# Fitting a nanobody to a DUF7683 protein

Let's begin with the surface our nanobody covers. The target is a DUF7683 domain-containing protein from Pseudomonadota, and the site is a stretch of strands and adjoining loops where aromatic rings sit among acidic side chains. Every structure and effect you meet here is computed, and none rests on a binding measurement.

The target: MSNERVFRYISVFERAGDAHVKDIHFSSQPLLRELQSIFSVGADDPMYDEYPIDATIASRLTPVVRERFDFERFEYFLSCDAVT

The starting nanobody: AVQLQASGGGFVQPGGSLRLSCAASGFTPSIKYMGWFRQAPGKEREFVSAIRKIRGSTYYADSVKGRFTISRDNSKNTVYLQMNSLRAEDTATYYCAAGRDHNGDLRDPVEYAYWGQGTQVTVSS

Folding the sequences together gives this model.
């Protein structure tokens, strides 16, 4: 499924401070309904905000993300940008 | 397109308070931070304050630190600037702006892609 108006990704920040480290891209763009289920948000939330990824959510993302998460050093967020 | 609507300006005596609001409308998923700049006649536009979506981190110019507080509502499309202990030097047009880059220098106006029309704050006895 594609979301023609948004591009979803994972943004990575140092746990200390505000430094953005990198973005992690999904192998394919996940469905909004799948993300709503994974993040336990309502069906009316288009998920345009920044959503923290903890270890539980990371395990649910395994089919679409091949990242080795390091929660001691980094914080991770589901992010999205408008597609132009 | 993104549109920013600033409001809440006015006339106030020294020592008084005002609360500015900035509402973002349109298609906003790329907005990563919002901030306030101000410009007095004959001066360059200067950074006042900013807030990120990530962690809600806040930033202030030294000249306003301890007197101004930036915040946002739960929708995260509206930011507020609470201005306390106002001084004559705070007189300016206040502009709301929004940026798109997680790594942007929030103090640099060049980093901000969207700008509101401004609201006038006048501090005089």
């Amino acid at each position: 499924m594609s979301n023609e108006r948004v591009f979803r990704y994972i943004s990575v920040f140092e746990r200390a401070g505000d430094a953005h480290v990198k973005d992690i891209h999904f192998s394919s763009q996940p469905l909004l309904r799948e993300l709503q289920s994974i993040f336990s948000v309502g069906a009316d939330d288009p998920m345009y905000d920044e959503y923290p990824i903890d270890a539980t959510i990371a395990s649910r993302l395994t089919p679409v993300v091949r990242e080795r998460f390091d929660f001691e050093r980094f914080e991770y967020f589901l992010s999205c940008d408008a597609v132009t | 397109a993104v549109q920013l609507q600033a409001s809440g300006g006015g006339f106030v005596q020294p020592g008084g308070s005002l609360r500015l609001s900035c509402a973002a409308s349109g298609f906003t998923p790329s907005i990563k931070y919002m901030g306030w700049f101000r410009q007095a006649p004959g001066k360059e536009r200067e950074f006042v304050s900013a807030i990120r979506k990530i962690r809600g981190s806040t930033y202030y110019a030294d000249s306003v630190k301890g007197r101004f507080t930036i915040s946002r509502d739960n929708s995260k499309n509206t930011v507020y600037l609470q201005m306390n202990s106002l001084r004559a030097e705070d007189t300016a047009t206040y502009y709301c702006a929004a940026g798109r880059d997680h790594n942007g220098d929030l103090r640099d106006p060049v980093e901000y892609a969207y700008w509101g029309q401004g609201t006038q704050v006048t501090v005089s006895s």

Numbering runs sequentially along each chain, without an antibody scheme. Each mutant makes its swaps in the baseline, our best nanobody so far.

## P29M and I54M

Binder Pro29, in CDR1, rests against target Val6, Tyr48, Asp81 and Ala82. Binder Ile54, in CDR2, meets target Phe13, Glu50 and Phe77. Both become methionine.

Predicted affinity falls sharply. No reliable bound arrangement emerges, so we cannot divide the blame.

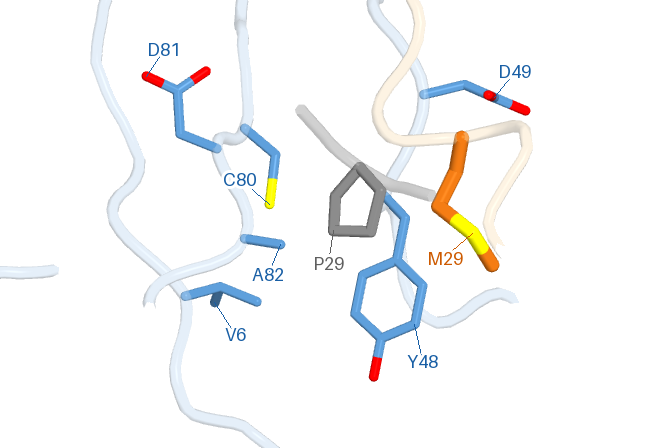
P29M near target Val6, Tyr48 and Ala82, with the old side chain gray, the new one orange and target residues blue. Here and below, any dashes link polar atoms that lie close in one sampled model; the text follows the consensus of the predictions, so the two can differ.

## K32V

Valine replaces CDR1's Lys32, which forms salt bridges with target Glu50 and Asp81 and hydrogen-bonds to the backbone of target Cys80.

Predicted affinity falls. Valine only grazes Glu50. Binder Arg52, Lys53 and Arg100 pick up salt bridges, but these apparently cannot replace a long, positive side chain between the acids.

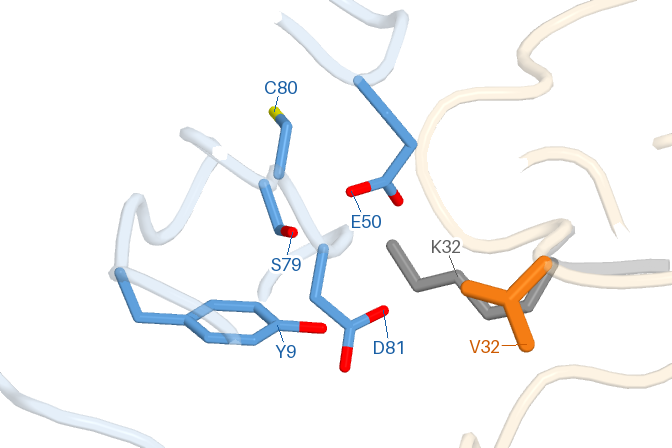
K32V beside target Glu50, Cys80 and Asp81.

## P29L

Now binder Pro29 alone changes, to leucine, in its spot by target Val6 and Tyr48.

The result is a steep fall in predicted affinity. Leucine reaches target Cys80 but leaves Val6, and binder Phe27 loses its packing against target Arg5, Val6 and Tyr48. Proline's compact, rigid ring probably shapes the loop so that both residues fit.

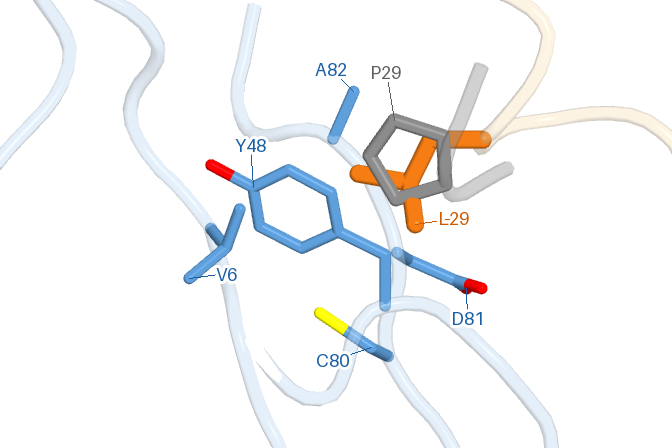
P29L among target Val6, Tyr48, Cys80, Asp81 and Ala82.

## F27Y

CDR1's Phe27 lies against target Arg5, Val6, Tyr48 and Ala82. Tyrosine adds a hydroxyl to its ring.

This mutant's predicted affinity falls. Tyrosine keeps most of the contacts, trading packing against Arg5 for a hydrogen bond to its backbone. That bond may not repay the cost of taking the hydroxyl out of water.

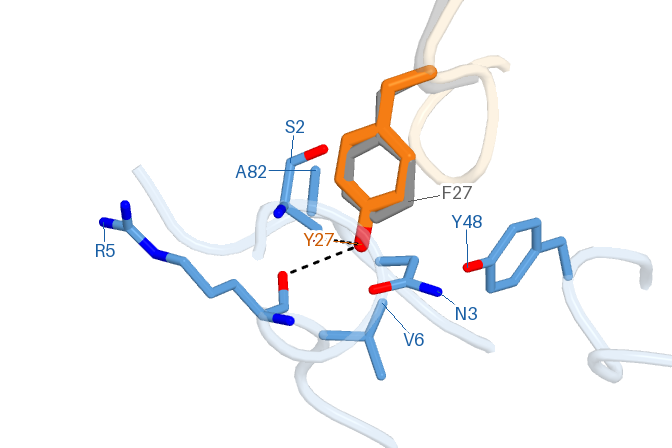
F27Y near target Arg5, Val6, Tyr48 and Ala82.

## H102Y and N103G

Over in CDR3, His102 hydrogen-bonds to target Tyr9 and touches target Ser11, Phe13 and His20. Its neighbor Asn103 hydrogen-bonds to that same His20. They become tyrosine and glycine.

Predicted affinity holds about level, and the baseline stays. Tyrosine keeps the histidine's contacts and adds hydrogen bonds to target Glu50 and Ser79, while glycine makes no lasting contact. A gain may cancel a loss, or both swaps may be neutral.

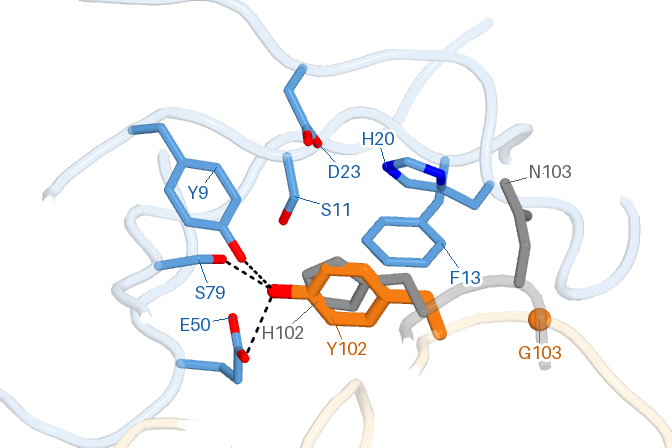
H102Y and N103G with target Tyr9, Phe13, His20, Glu50 and Ser79.

## K32W and R55N

Binder Lys32, the partner of target Glu50 and Asp81, becomes tryptophan. Asparagine replaces CDR2's Arg55, which forms salt bridges with target Asp18 and Glu75 and hydrogen-bonds to the target backbone at Glu14 and Gly17.

Predicted affinity falls a long way, and the nanobody cannot be placed with confidence. Removing positive charges that face acids is a plausible cause, as is tryptophan's bulk.

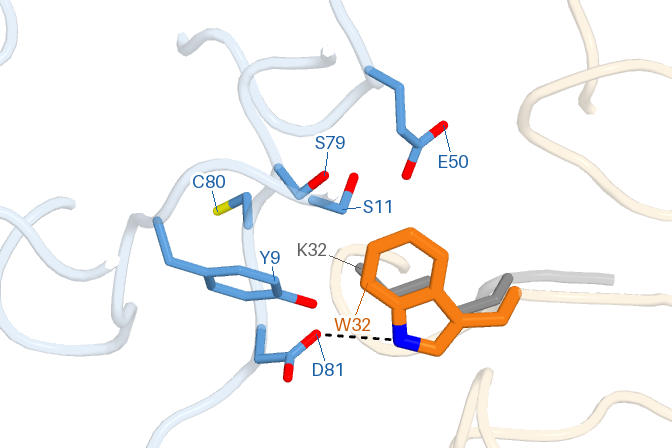
K32W near target Glu50, Cys80 and Asp81.

## S30T and R55L

CDR1's Ser30, hydrogen-bonded to the backbone of target Ala82, becomes threonine. Binder Arg55, paired with target Asp18 and Glu75, becomes leucine.

Again predicted affinity falls sharply, with no trustworthy complex to inspect. Leucine cannot supply arginine's polar bonds, although threonine may share the responsibility.

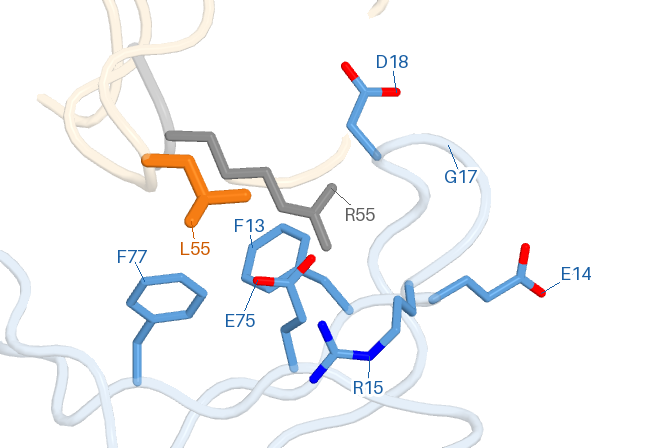
R55L near target Phe13, Asp18 and Glu75.

## S57G

CDR2's Ser57 only brushes target Asp18. Glycine removes its side chain.

Predicted affinity is essentially unchanged, so the swap is not kept. Glycine has no persistent partner, and nearby binder Arg55 gains a backbone hydrogen bond at target Arg15. The serine seems to contribute little here.

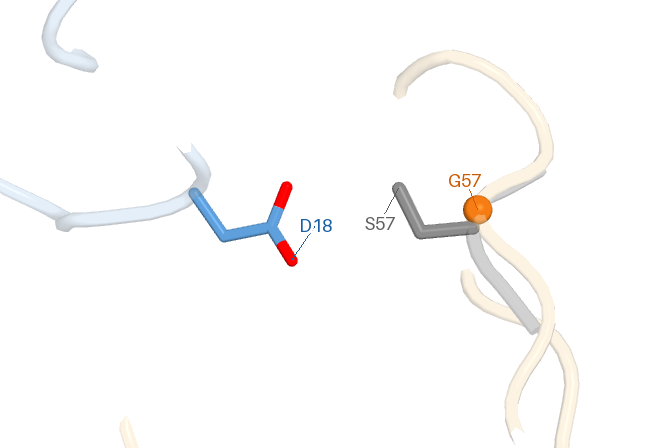
S57G beside target Asp18.

## I54A

Binder Ile54, sitting against target Phe13, Glu50 and Phe77, shrinks to alanine.

Predicted affinity rises, and this mutant becomes the baseline. Alanine touches the same residues, while binder Arg52 now settles against target Phe13 and forms a salt bridge with target Asp18. The smaller side chain may give the arginine room to approach.

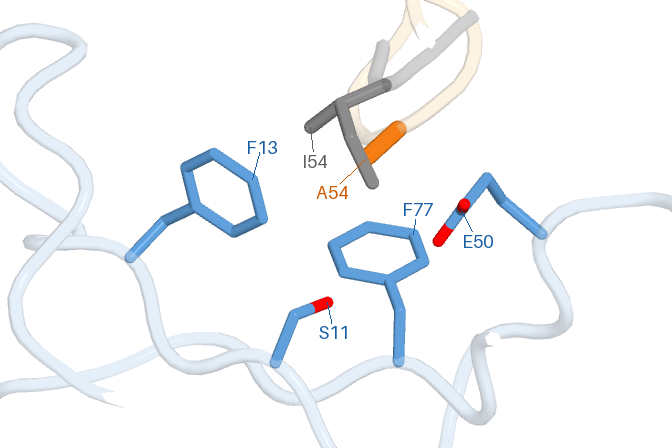
I54A against target Phe13, Glu50 and Phe77.

## E111D

CDR3's Glu111 has no regular contact with the target. Aspartate keeps its charge on a shorter side chain.

We get a rise in predicted affinity, and carry E111D forward with I54A. Aspartate also stays off the target. Binder Phe27 regains target Arg5, and binder Asn103 its hydrogen bond to target His20, both lost with I54A. The effect may be indirect; the contacts don't show how.

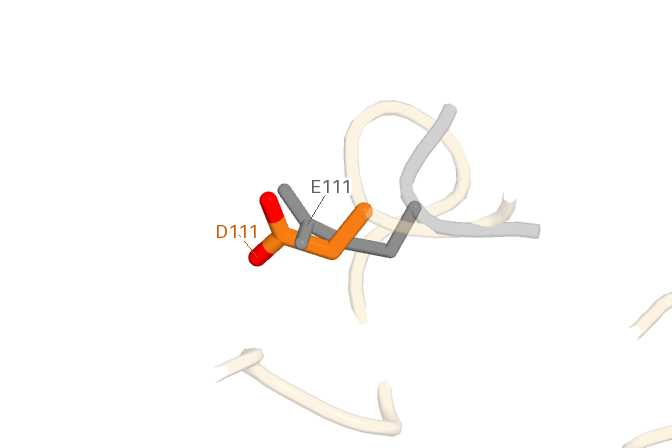
E111D, with no target residue close enough to draw.

## H102R

Arginine replaces binder His102, whose ring nestles among target Tyr9, Ser11, Phe13 and His20.

Predicted affinity falls steeply. Arginine hydrogen-bonds to Tyr9 and His20 and even forms a salt bridge with target Asp23, but it leaves Ser11, and binder packing is lost at Phe27, Arg52 and Asn103. This niche likely suits a ring better than a long, charged chain.

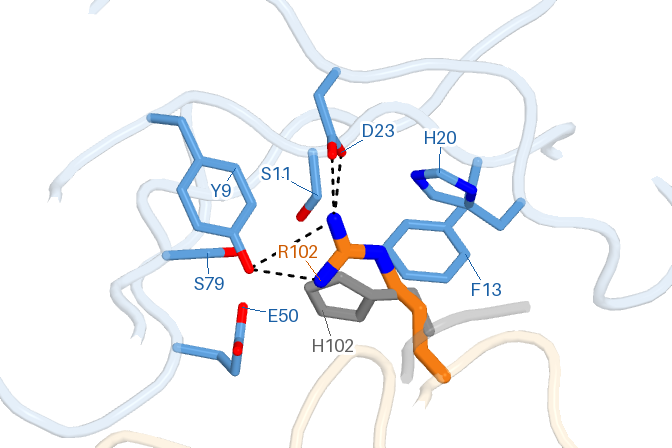
H102R among target Tyr9, Phe13, His20 and Asp23.

## Y59D and H102I

CDR2's Tyr59, hydrogen-bonded to target Asp18, becomes aspartate. Binder His102, hydrogen-bonded to target Tyr9, becomes isoleucine.

Together they bring a large fall in predicted affinity. Aspartate loses contact, and isoleucine retains only target Phe13 and His20. Lost hydrogen bonds and repulsion from Asp18 could both contribute.

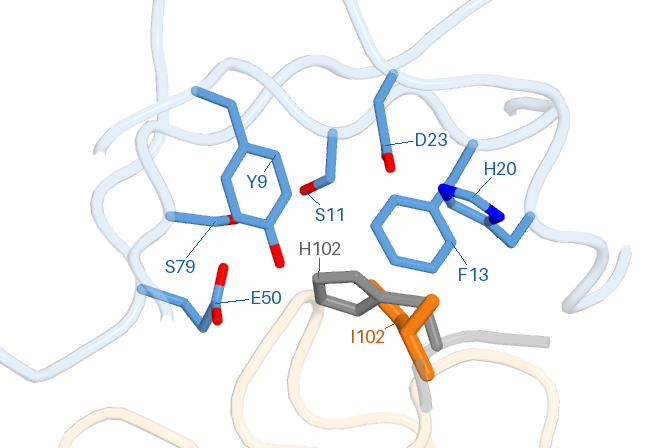
H102I near target Tyr9, Ser11, Phe13 and His20.

## H102G

This swap takes binder His102 to glycine, removing the ring from beside target Tyr9, Ser11, Phe13 and His20.

Predicted affinity falls far below the baseline. Glycine scarcely reaches His20. With no second swap involved, this suggests that the ring matters, though a more flexible loop may add to the cost.

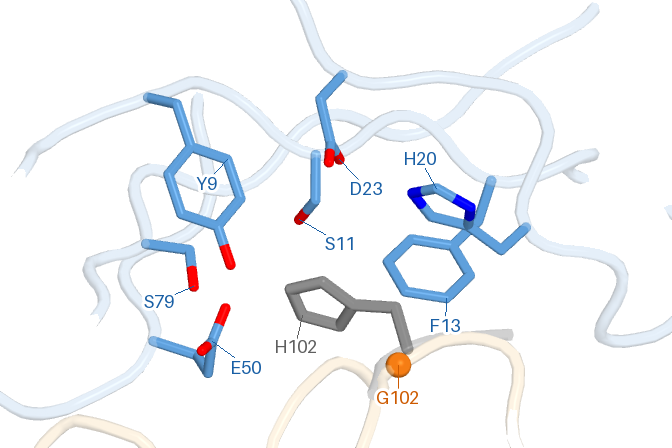
H102G with target Tyr9, Ser11, Phe13 and His20.

## R52N and R55H

In CDR2, Arg52 and Arg55 both lean on target Phe13 and pair with target Asp18, and Arg55 also reaches target Glu75. They become asparagine and histidine, respectively.

Predicted affinity falls. Asparagine just skims Phe13. Histidine lies against target Phe13, Asp18 and Phe77, without the salt bridges or backbone hydrogen bonds. Packing alone seems a poor substitute on this acidic patch.

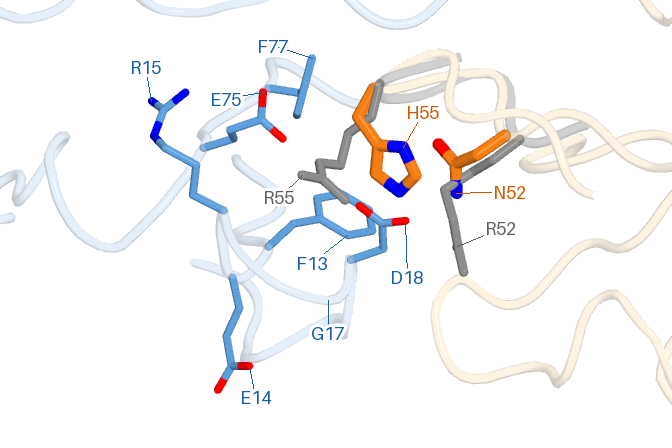
R55H and R52N near target Phe13, Asp18, Glu75 and Phe77.

## F27S and R55S

Serine replaces both binder Phe27, on the target patch around Val6 and Tyr48, and binder Arg55, by target Asp18 and Glu75.

Here too, predicted affinity falls. Ser27 makes only glancing contact with target Glu4 and Ala82, and Ser55 offers just a hydrogen bond to Asp18. Both are probably too short to fill their sites, but we cannot separate their effects.

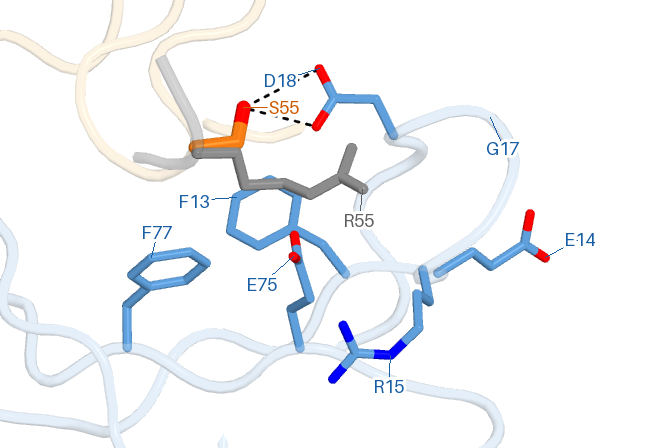
R55S near target Phe13, Asp18 and Glu75.

## N103D

Binder Asn103 touches and hydrogen-bonds to target His20. Aspartate brings a similar shape with a negative charge.

Predicted affinity hardly moves, and the baseline stands. Aspartate preserves both interactions, which suggests the charge matters little at this position.

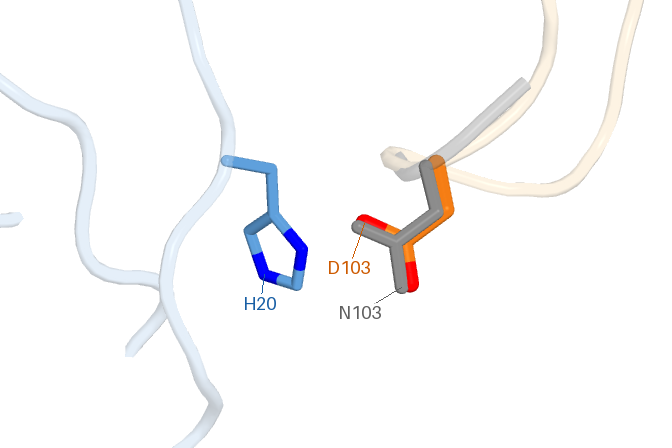
N103D beside target His20.

## R52N and K53R

Binder Arg52, against target Phe13 and Asp18, becomes asparagine. Its CDR2 neighbor Lys53, touching target Glu50, becomes arginine.

The fall in predicted affinity is large. Asparagine loses the Asp18 salt bridge. Arg53 forms one with target Asp49, but the binder's framework Arg72 loses its own to that residue. The new bridge may simply displace an existing one, leaving the loss at position 52 uncompensated.

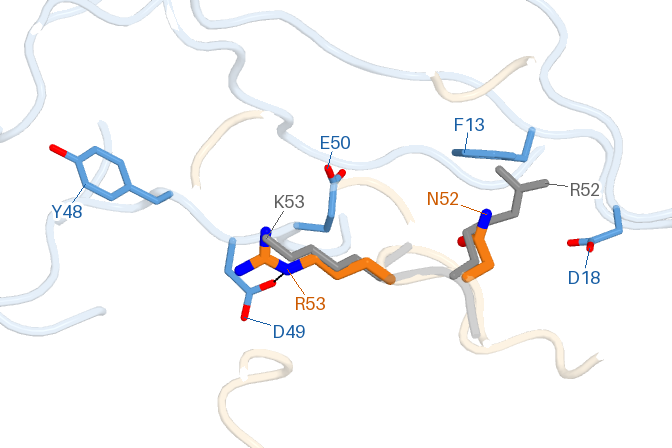
K53R and R52N with target Phe13, Asp18, Asp49 and Glu50.

## S30N and N103S

Binder Ser30, hydrogen-bonded to the backbone of target Ala82, becomes asparagine. Binder Asn103, against target His20, becomes serine.

Predicted affinity rises, and both swaps enter the baseline. Each position keeps its hydrogen bond. Asn30 adds packing against Ala82 as binder Pro29 gives it up, and Ser103 no longer packs against His20. A better local fit is plausible, but neither swap can take the credit alone.

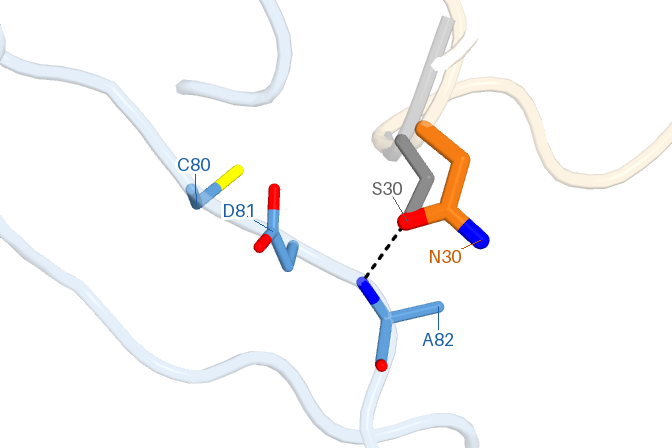
S30N beside target Cys80, Asp81 and Ala82.

## S30N, I54A, N103S and E111D together

Our best design carries these four swaps. Its predicted affinity is far above that of the start, and its interface is modelled with confidence.

The final nanobody: AVQLQASGGGFVQPGGSLRLSCAASGFTPNIKYMGWFRQAPGKEREFVSAIRKARGSTYYADSVKGRFTISRDNSKNTVYLQMNSLRAEDTATYYCAAGRDHSGDLRDPVDYAYWGQGTQVTVSS

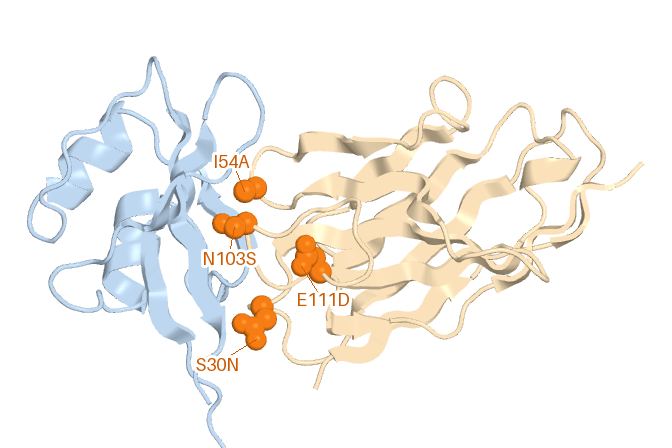
The whole final complex, with the target pale blue, the binder pale orange and the side chains that differ from the start as orange spheres.

So what does this target want? The predictions favor long, positive side chains facing its acids: binder Lys32 at target Glu50 and Asp81, binder Arg52 at target Asp18, and binder Arg55 at target Asp18 and Glu75. The case for the arginines rests on their contacts and on paired swaps.

They also favor Phe27 and Pro29 in CDR1 against target Tyr48, and a small alanine at binder position 54. Binder position 102 appears to need a ring that can hydrogen-bond to target Tyr9, either histidine or, at least alongside Gly103, tyrosine. Binder Asn30 and Ser103 help as a pair, Asp111 helps without steady contact, and positions 57 and 103 look tolerant.

The predictions argue against leucine at binder position 29, a hydroxyl on Phe27, losing the ring at 102, and stripping the positive charges from CDR1 and CDR2. An extra hydrogen bond or salt bridge does not by itself raise predicted affinity, so always ask what it displaces.